# Side-chain changes in a minibinder against an LRAT domain-containing protein

The target was an LRAT domain-containing protein from a viral metagenome, and the sequence used may represent a single domain. Its binding site combined a helix bearing exposed hydrophobic side chains with neighbouring loops of mixed polarity.

Target sequence: MTKYSIKILKTPMVEFLPHINLHHVVILKEKEKKKEKSSIYAIDFTPIDQHKIETLKNLLSGKHVPAEIRVIPILKSSFDNEEALFNEWELKREKPRKPIVLPILDGWRSDTIHLYNHNCQHFSRFLKQKILDDQ

Starting binder, a helical minibinder of 68 residues: NSEEEDKMILKEWRITRSILLTILDIVEKNIDKFSEKQTRSILDTVYQTILIWREILDEHGLSEEAQQ

Here is the predicted structure of the unmutated complex.
Amino acid sequence: MTKYSIKILKTPMVEFLPHINLHHVVILKEKEKKKEKSSIYAIDFTPIDQHKIETLKNLLSGKHVPAEIRVIPILKSSFDNEEALFNEWELKREKPRKPIVLPILDGWRSDTIHLYNHNCQHFSRFLKQKILDDQ
Amino acid sequence: NSEEEDKMILKEWRITRSILLTILDIVEKNIDKFSEKQTRSILDTVYQTILIWREILDEHGLSEEAQQ
């Protein structure tokens, strides 16, 4: 059984409003890694095309829009250093990446996002609850 | 929070949503008059305003009513 430590980073979405931290990035650390190193992942759930007018119109109209889960391995930062975690996540979030499959993500409908009832905050709550249920 | 506060929050959101949709329509119809950087800045601002209001509505338990 894989056990996880979990942390939620609330990140700014606009640099000129740095005190508004509305996006959730989930940090997972695997506890039962068989090798000497633990694996750390930064995970979020976000619209694919947030810079398209149609995407924003659909969000405002209460429609589902295309979305994705991004799983980014954290290689240089410690789980306890939130500034380092954010910086490594921010640097890597827009780069091409190989798909990573984590069984803990099973059961989340990841193809679309909805402003009110299926968003990044619901995703972070889902993962917290799944970790609690597995312990 | 009172029922009067909830009604005011919903009214302000509905006005804000209408303004945001109007901004998006103006940008779409005049896309050739904006640089790519200007367009991206406007869309980032619209998206952040949406997220700010999502948080306000969720904090007051109004997310479901806001869809109506």

All structures and outcomes described here were computed, and no affinity measurement supports them.

In the starting model, binder helices 1 and 2 lay against target Ile53, Leu56, Lys57 and Leu60, while helix 3 reached target Tyr116. At each step, a script made one or more changes to the parent, meaning the best design up to that point.

## Step 1: D58N

Binder Asp58, in helix 2, had no persistent contact with the target. With asparagine in its place, the design ranked better and became the parent. Asn58 also lacked a stable partner, although binder Arg54 gained a hydrogen bond to the backbone of target Leu22. Removing a negative charge may have freed that nearby arginine.

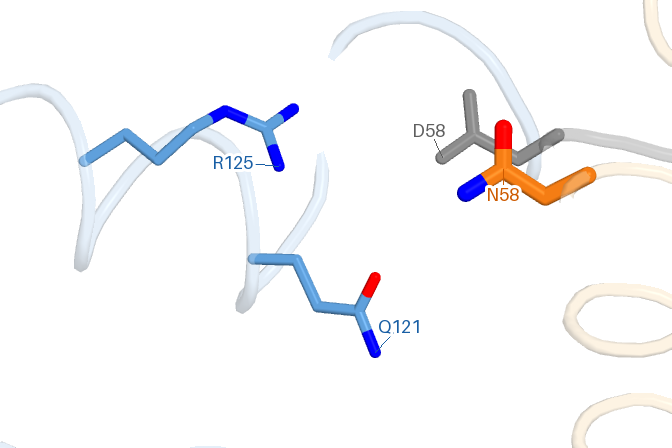
D58N near target Gln121 and Arg125, with the old side chain in gray, the new one in orange and target residues in blue. These views use one predicted model apiece and draw its polar contacts as dashes; the text goes by what most predictions agree on, which may be fewer bonds.

## Step 2: R54Q

Besides that hydrogen bond, binder Arg54 in helix 2 rested against target Leu115 and Tyr116. Changing it to glutamine gave a predicted gain and was carried forward. Gln54 hydrogen-bonded to the backbone of target Leu115 and touched target Asn119, while binder Trp13 moved from target Leu60 to Leu115 and Tyr116, hydrogen-bonding to the tyrosine. The shorter, neutral amide probably fitted this loop more closely.

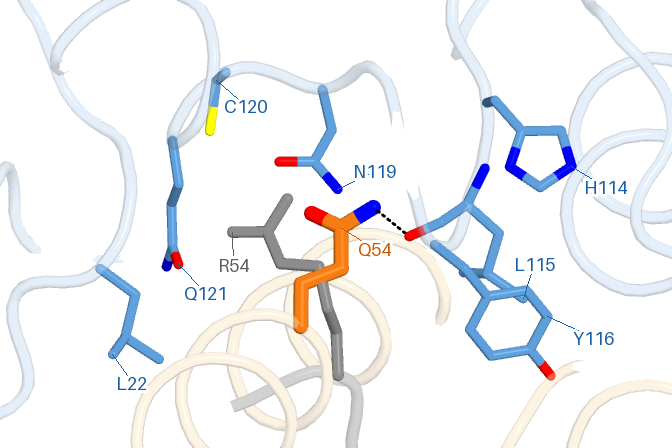
R54Q among target residues including Leu22, Leu115, Tyr116 and Asn119.

## Step 3: R17K, L21W and Q67N

Binder Arg17 and Leu21, in helix 1, both touched target Leu60, the arginine also hydrogen-bonding to its backbone. Binder Gln67, in helix 3, lay against target Tyr116. The triple change ranked far worse and was dropped. Lys17 only grazed the target, Trp21 shifted to target Lys57, and Asn67 kept the tyrosine contact. Loss of the backbone hydrogen bond was a plausible cause, but the three effects could not be separated.

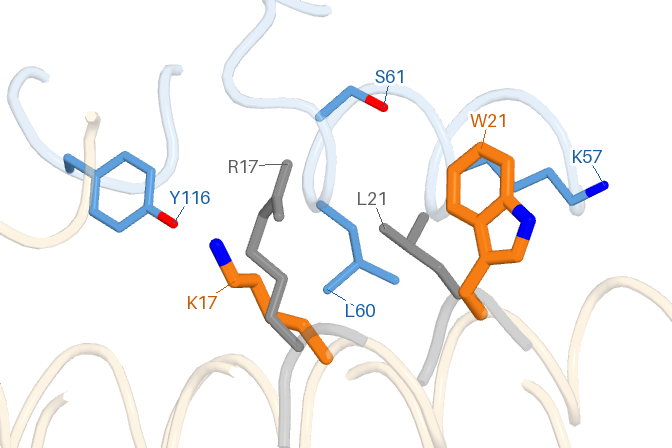
L21W and R17K with target Lys57, Leu60, Ser61 and Tyr116.

## Step 4: D25W

Tryptophan replaced binder Asp25, a helix 1 residue in marginal contact with target Lys57. Predicted binding was essentially unchanged, and the parent was retained. Trp25 found no lasting partner, suggesting that extra hydrophobic surface offered little at this edge of the site.

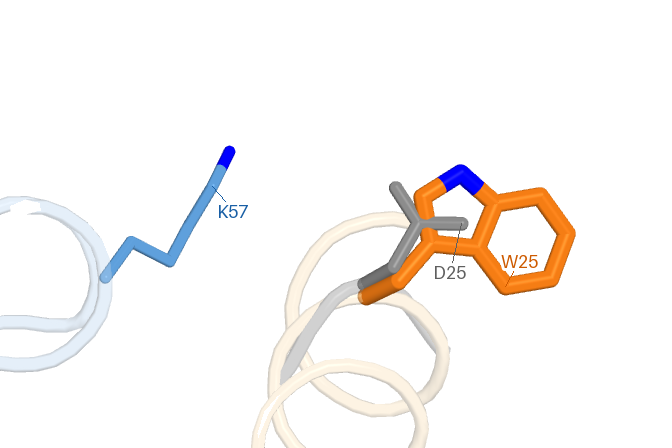
D25W beside target Lys57.

## Step 5: R40D, L43Y and Q48L

All three changes fell in binder helix 2. Arg40 had hydrogen-bonded to target His51, Leu43 had covered target His51, Lys52, Ile53 and Leu56, and Gln48 had touched target Met13. The combined predicted effect was negative, so none was kept. Asp40 lost the hydrogen bond and Tyr43 lost target Lys52, although Leu48 added target Leu22. Binder Val27 also left target Ile53, and binder Arg17 lost its backbone bond. The larger tyrosine may have disturbed the packing, though it was never tested alone.

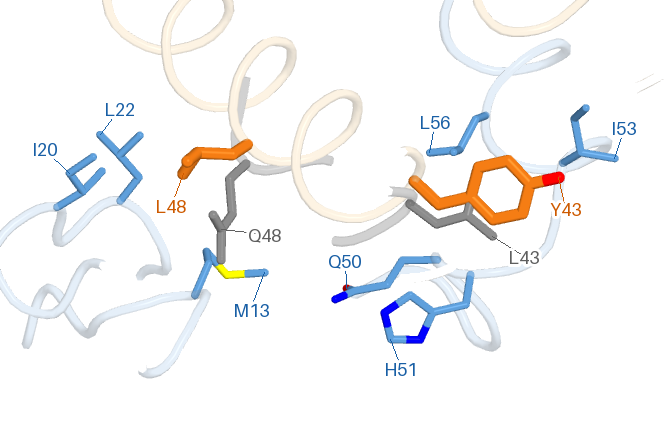
L43Y and Q48L with target residues including Met13, Leu22, His51, Ile53 and Leu56.

## Step 6: I19T

Binder Ile19, in helix 1, made no consistent target contact. The threonine variant ranked about level with the parent and was not adopted. Binder Leu21 picked up target Lys57, but Thr19 itself stayed out of the interface, which probably explained the tolerance.

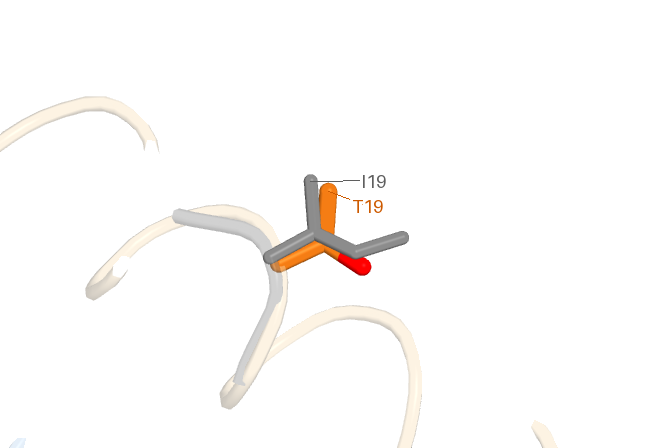
I19T, with no target residue near enough to be drawn.

## Step 7: D44S

In helix 2, binder Asp44 formed a hydrogen bond with target His51. Shortening it to serine had a neutral predicted effect, and aspartate stayed. Ser44 no longer engaged the histidine, so this peripheral bond apparently contributed little, as is common where water competes for polar groups.

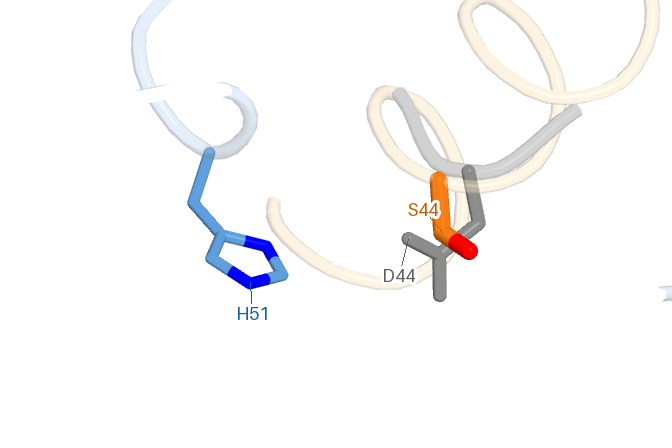
D44S beside target His51.

## Step 8: L21I, S63L and E65L

Binder Leu21, in helix 1, touched target Leu60. In binder helix 3, Ser63 only brushed target Tyr116, and Glu65 had no regular partner. The variant was a better predicted binder, and all three changes entered the parent. Ile21 kept target Leu60, Leu63 packed against target Tyr116, and Leu65 remained off the interface. Elsewhere, binder Asp25 gained a salt bridge to target Lys57, and binder Leu57 lost contact with the tyrosine. Covering the aromatic ring with Leu63 was a reasonable explanation, but this step alone could not assign credit.

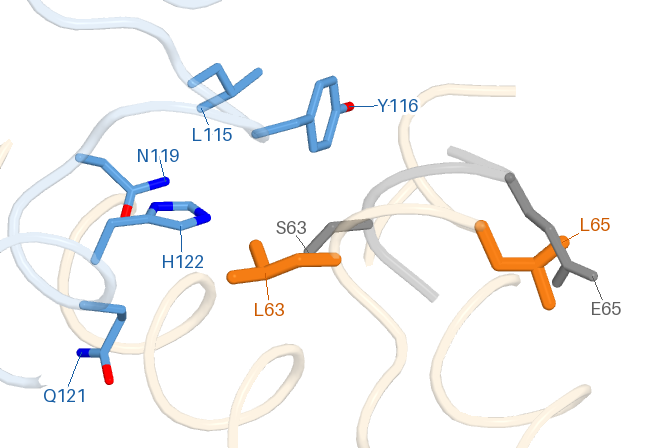
S63L and E65L with target Leu115, Tyr116, Asn119, Gln121 and His122.

## Step 9: L63M

Binder Leu63, lying against target Tyr116, was changed to methionine. Predicted binding was weaker, so leucine remained. Met63 still touched the tyrosine, but binder Asn58 lost a hydrogen bond that it had by then formed with target Gln121. The branched, less flexible leucine may have held this end of the binder in a better position.

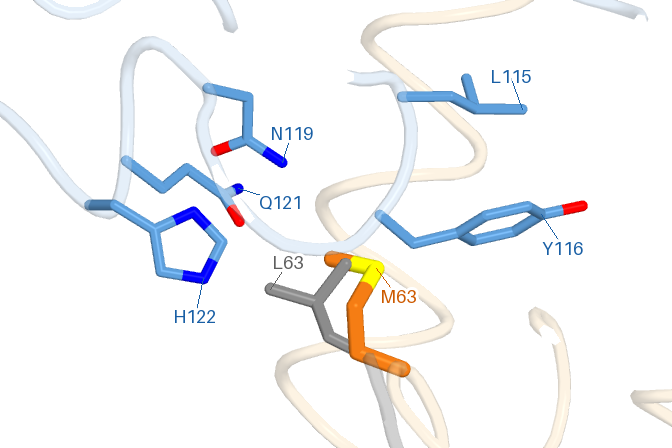
L63M near target residues including Tyr116 and Gln121.

## Step 10: E28M, Y47W and Q54G

Binder Glu28, in helix 1, touched target Ile53 and formed a salt bridge with target Lys57. In binder helix 2, Tyr47 contacted target Pro47, Gln50, Leu56 and Leu59, and Gln54 bonded to the backbone of target Leu115. Together the changes produced a predicted loss and were discarded. Trp47 added target Met13 and a hydrogen bond to the backbone of target Gln50, but Met28 gave up the salt bridge and Gly54 the backbone bond. Those losses, with glycine's low helix propensity, may have outweighed the larger ring's added contacts.

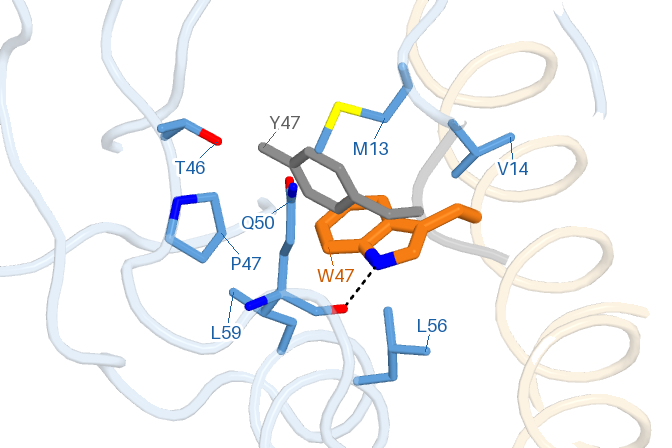
Y47W among target residues including Met13, Pro47, Gln50, Leu56 and Leu59.

## Step 11: I21L

This change returned binder Ile21, which touched target Leu60, to the original leucine. The ranking scarcely moved, and isoleucine was retained. Leu21 made the same contact, while the salt bridge from binder Asp25 disappeared and binder Gln48 gained hydrogen bonds to the backbone of target Leu22 and His23. Either isomer seemed adequate, implying that the predicted gain in step 8 came mainly from one or both helix 3 changes.

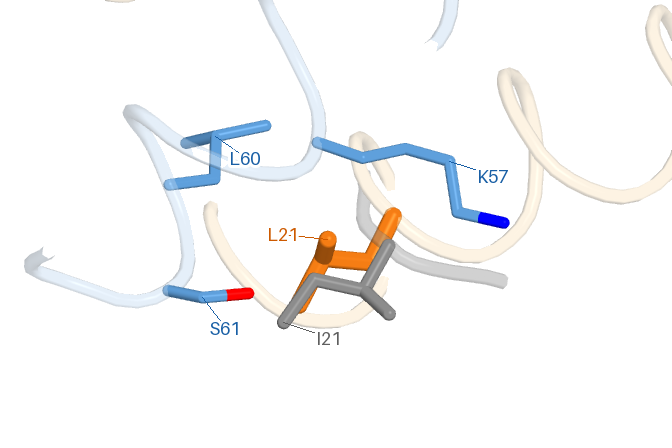
I21L with target Lys57, Leu60 and Ser61.

## Step 12: V46A

Binder Val46, in helix 2, sat against target Leu56. Alanine gave a comparable predicted binder and was not carried forward. Ala46 hardly reached the leucine, so the contact appeared dispensable, perhaps because binder Leu24, Leu43 and Tyr47 covered the same residue.

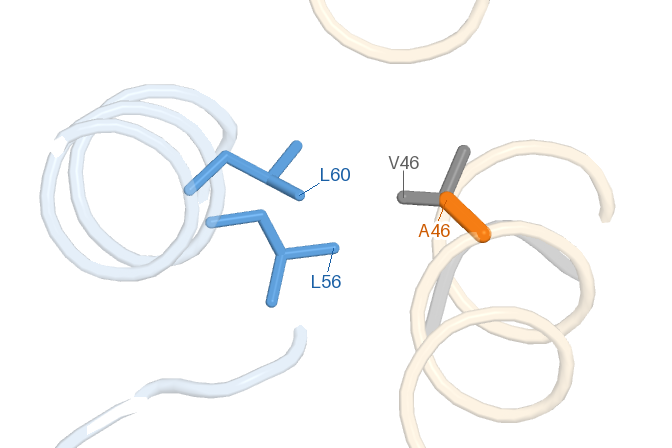
V46A with target Leu56 and Leu60.

## Step 13: E55P

Proline replaced binder Glu55, which formed a salt bridge from helix 2 to target Lys10. The design ranked worse and was set aside. Pro55 touched target Gln121, but the salt bridge was gone, as were the hydrogen bonds from binder Trp13 to target Tyr116 and from binder Arg17 to target Leu60. Lacking a backbone amide hydrogen, proline probably distorted the helix as well as removing the charge.

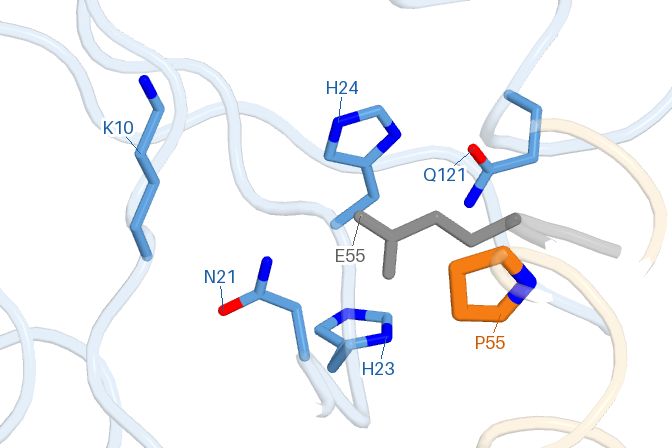
E55P with target Lys10, Asn21, His23, His24 and Gln121.

## Step 14: V46W

Binder Val46, in contact with target Leu56, was next changed to tryptophan. A large predicted loss followed, and valine was kept. Despite its size, Trp46 made only glancing contact with the leucine. Binder Ile50 lost target Leu59, and binder Arg17 lost its backbone bond. Given that alanine was tolerated, the position seemed to have a size limit, above which the helices could not seat as before.

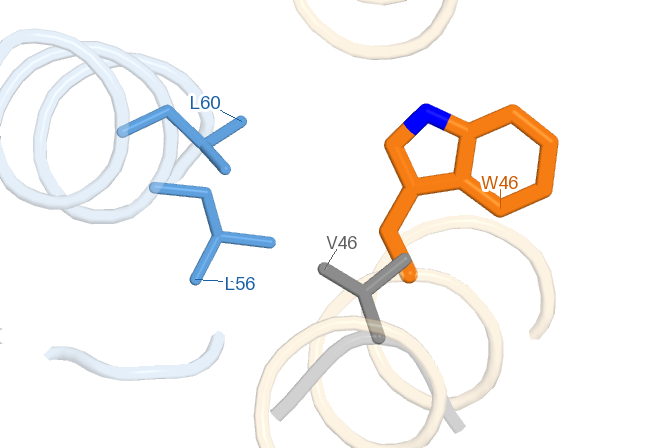
V46W with target Leu56 and Leu60.

## Step 15: L51F

In helix 2, binder Leu51 lay against target His24 and hydrogen-bonded to it through the binder backbone. Phenylalanine made predicted binding much weaker, leaving the parent in place. Phe51 contacted target Met13 instead of the histidine, and the same binder Ile50 and Arg17 interactions were lost as in step 14. The rigid ring probably did not fit the space that leucine had occupied.

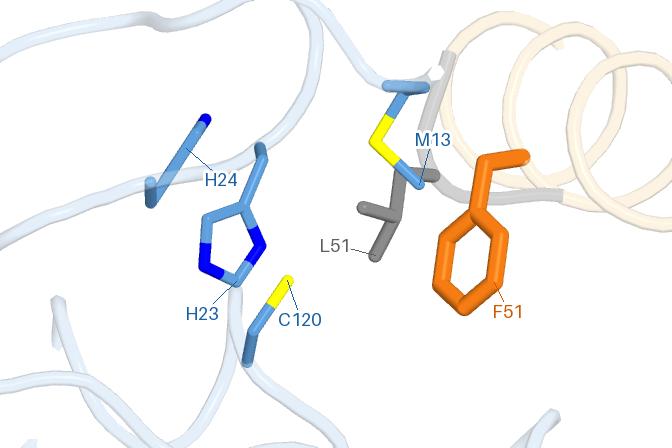
L51F with target Met13, His23, His24 and Cys120.

## Step 16: R17F

Binder Arg17, in helix 1, both packed against target Leu60 and hydrogen-bonded to its backbone. The phenylalanine variant was a far poorer predicted binder and was not kept. Phe17 preserved the packing but could not donate a hydrogen bond, and binder Trp13 shifted its packing from target Tyr116 to Leu60. Hydrophobic contact alone appeared insufficient here, a reading consistent with step 3, where lysine also failed to make the bond.

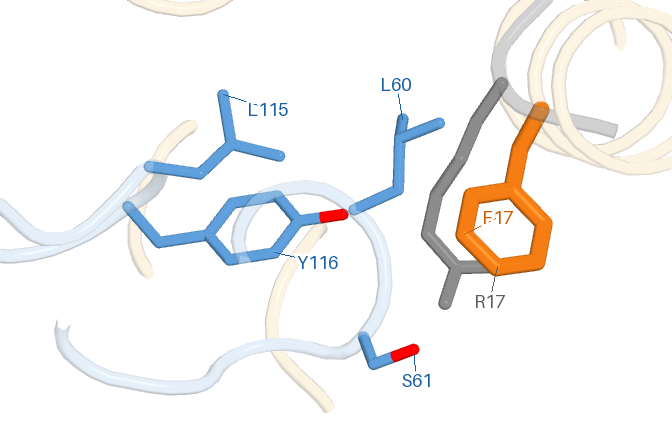
R17F with target Leu60, Ser61, Leu115 and Tyr116.

## Step 17: I21P

Binder Ile21, resting on target Leu60 one helical turn from binder Arg17, was changed to proline. The predicted effect was negative, and isoleucine stayed. Pro21 still touched the leucine, but Arg17 lost both interactions with it and bonded to target Tyr116 instead. Since leucine and isoleucine had been interchangeable, distortion of helix 1 was the likely cause.

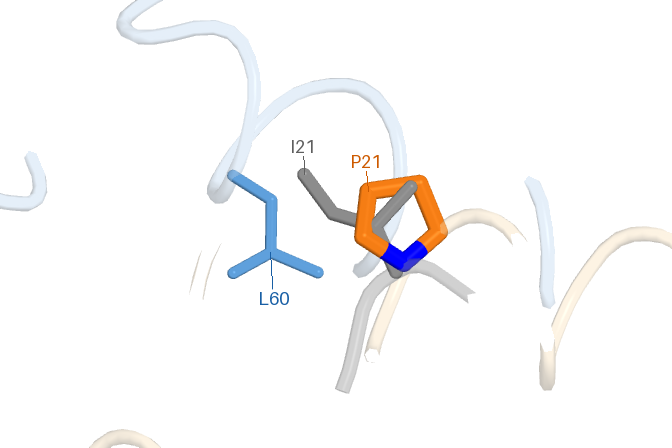
I21P beside target Leu60.

## The design with L21I, R54Q, D58N, S63L and E65L

The best design overall arose in step 8 and included the changes from steps 1 and 2. It ranked far better than the starting binder, and its interface was predicted with confidence.

Final binder sequence: NSEEEDKMILKEWRITRSILITILDIVEKNIDKFSEKQTRSILDTVYQTILIWQEILNEHGLLELAQQ

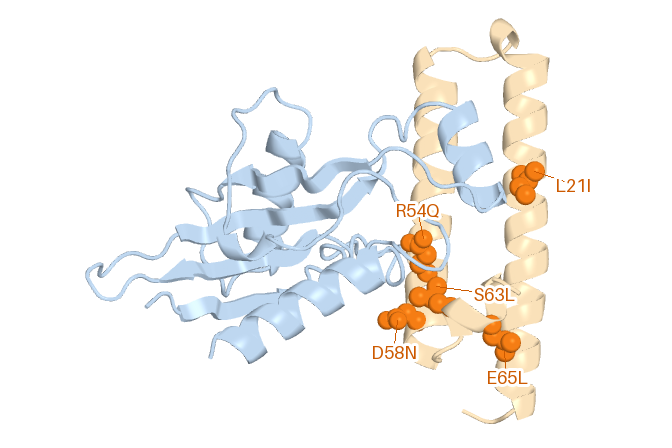
The final complex, with the target in pale blue, the binder in pale orange and side chains that differ from the start as orange spheres.

## What the predictions favored

The predictions favored a largely aliphatic binder face over target Ile53, Leu56, Leu59 and Leu60. Binder Leu20, Leu24, Val27, Leu43 and Ile50 supplied it, together with the ring of Tyr47, leucine or isoleucine at position 21 and a small residue at 46. Leucine was also preferred to phenylalanine at binder position 51, against target His24, and to methionine at 63, against target Tyr116.

Around this face, the models favored well-placed polar groups: arginine at binder position 17 for the backbone of target Leu60, glutamine at 54 for the backbone of target Leu115, and asparagine at 58, which in the final model hydrogen-bonded to target Gln121 and Arg125. Binder Trp13 engaged target Tyr116, and binder Glu28 and Glu55 paired with target Lys57 and Lys10, respectively. The changes tried at binder positions 19, 25 and 44 mattered little.

The predictions disfavored bulky aromatics at binder positions 17, 46 and 51, and proline within either main helix. The most frequent warning sign in poorer predicted binders was loss of the hydrogen bond from binder Arg17 to the target backbone, even when the change lay on another helix.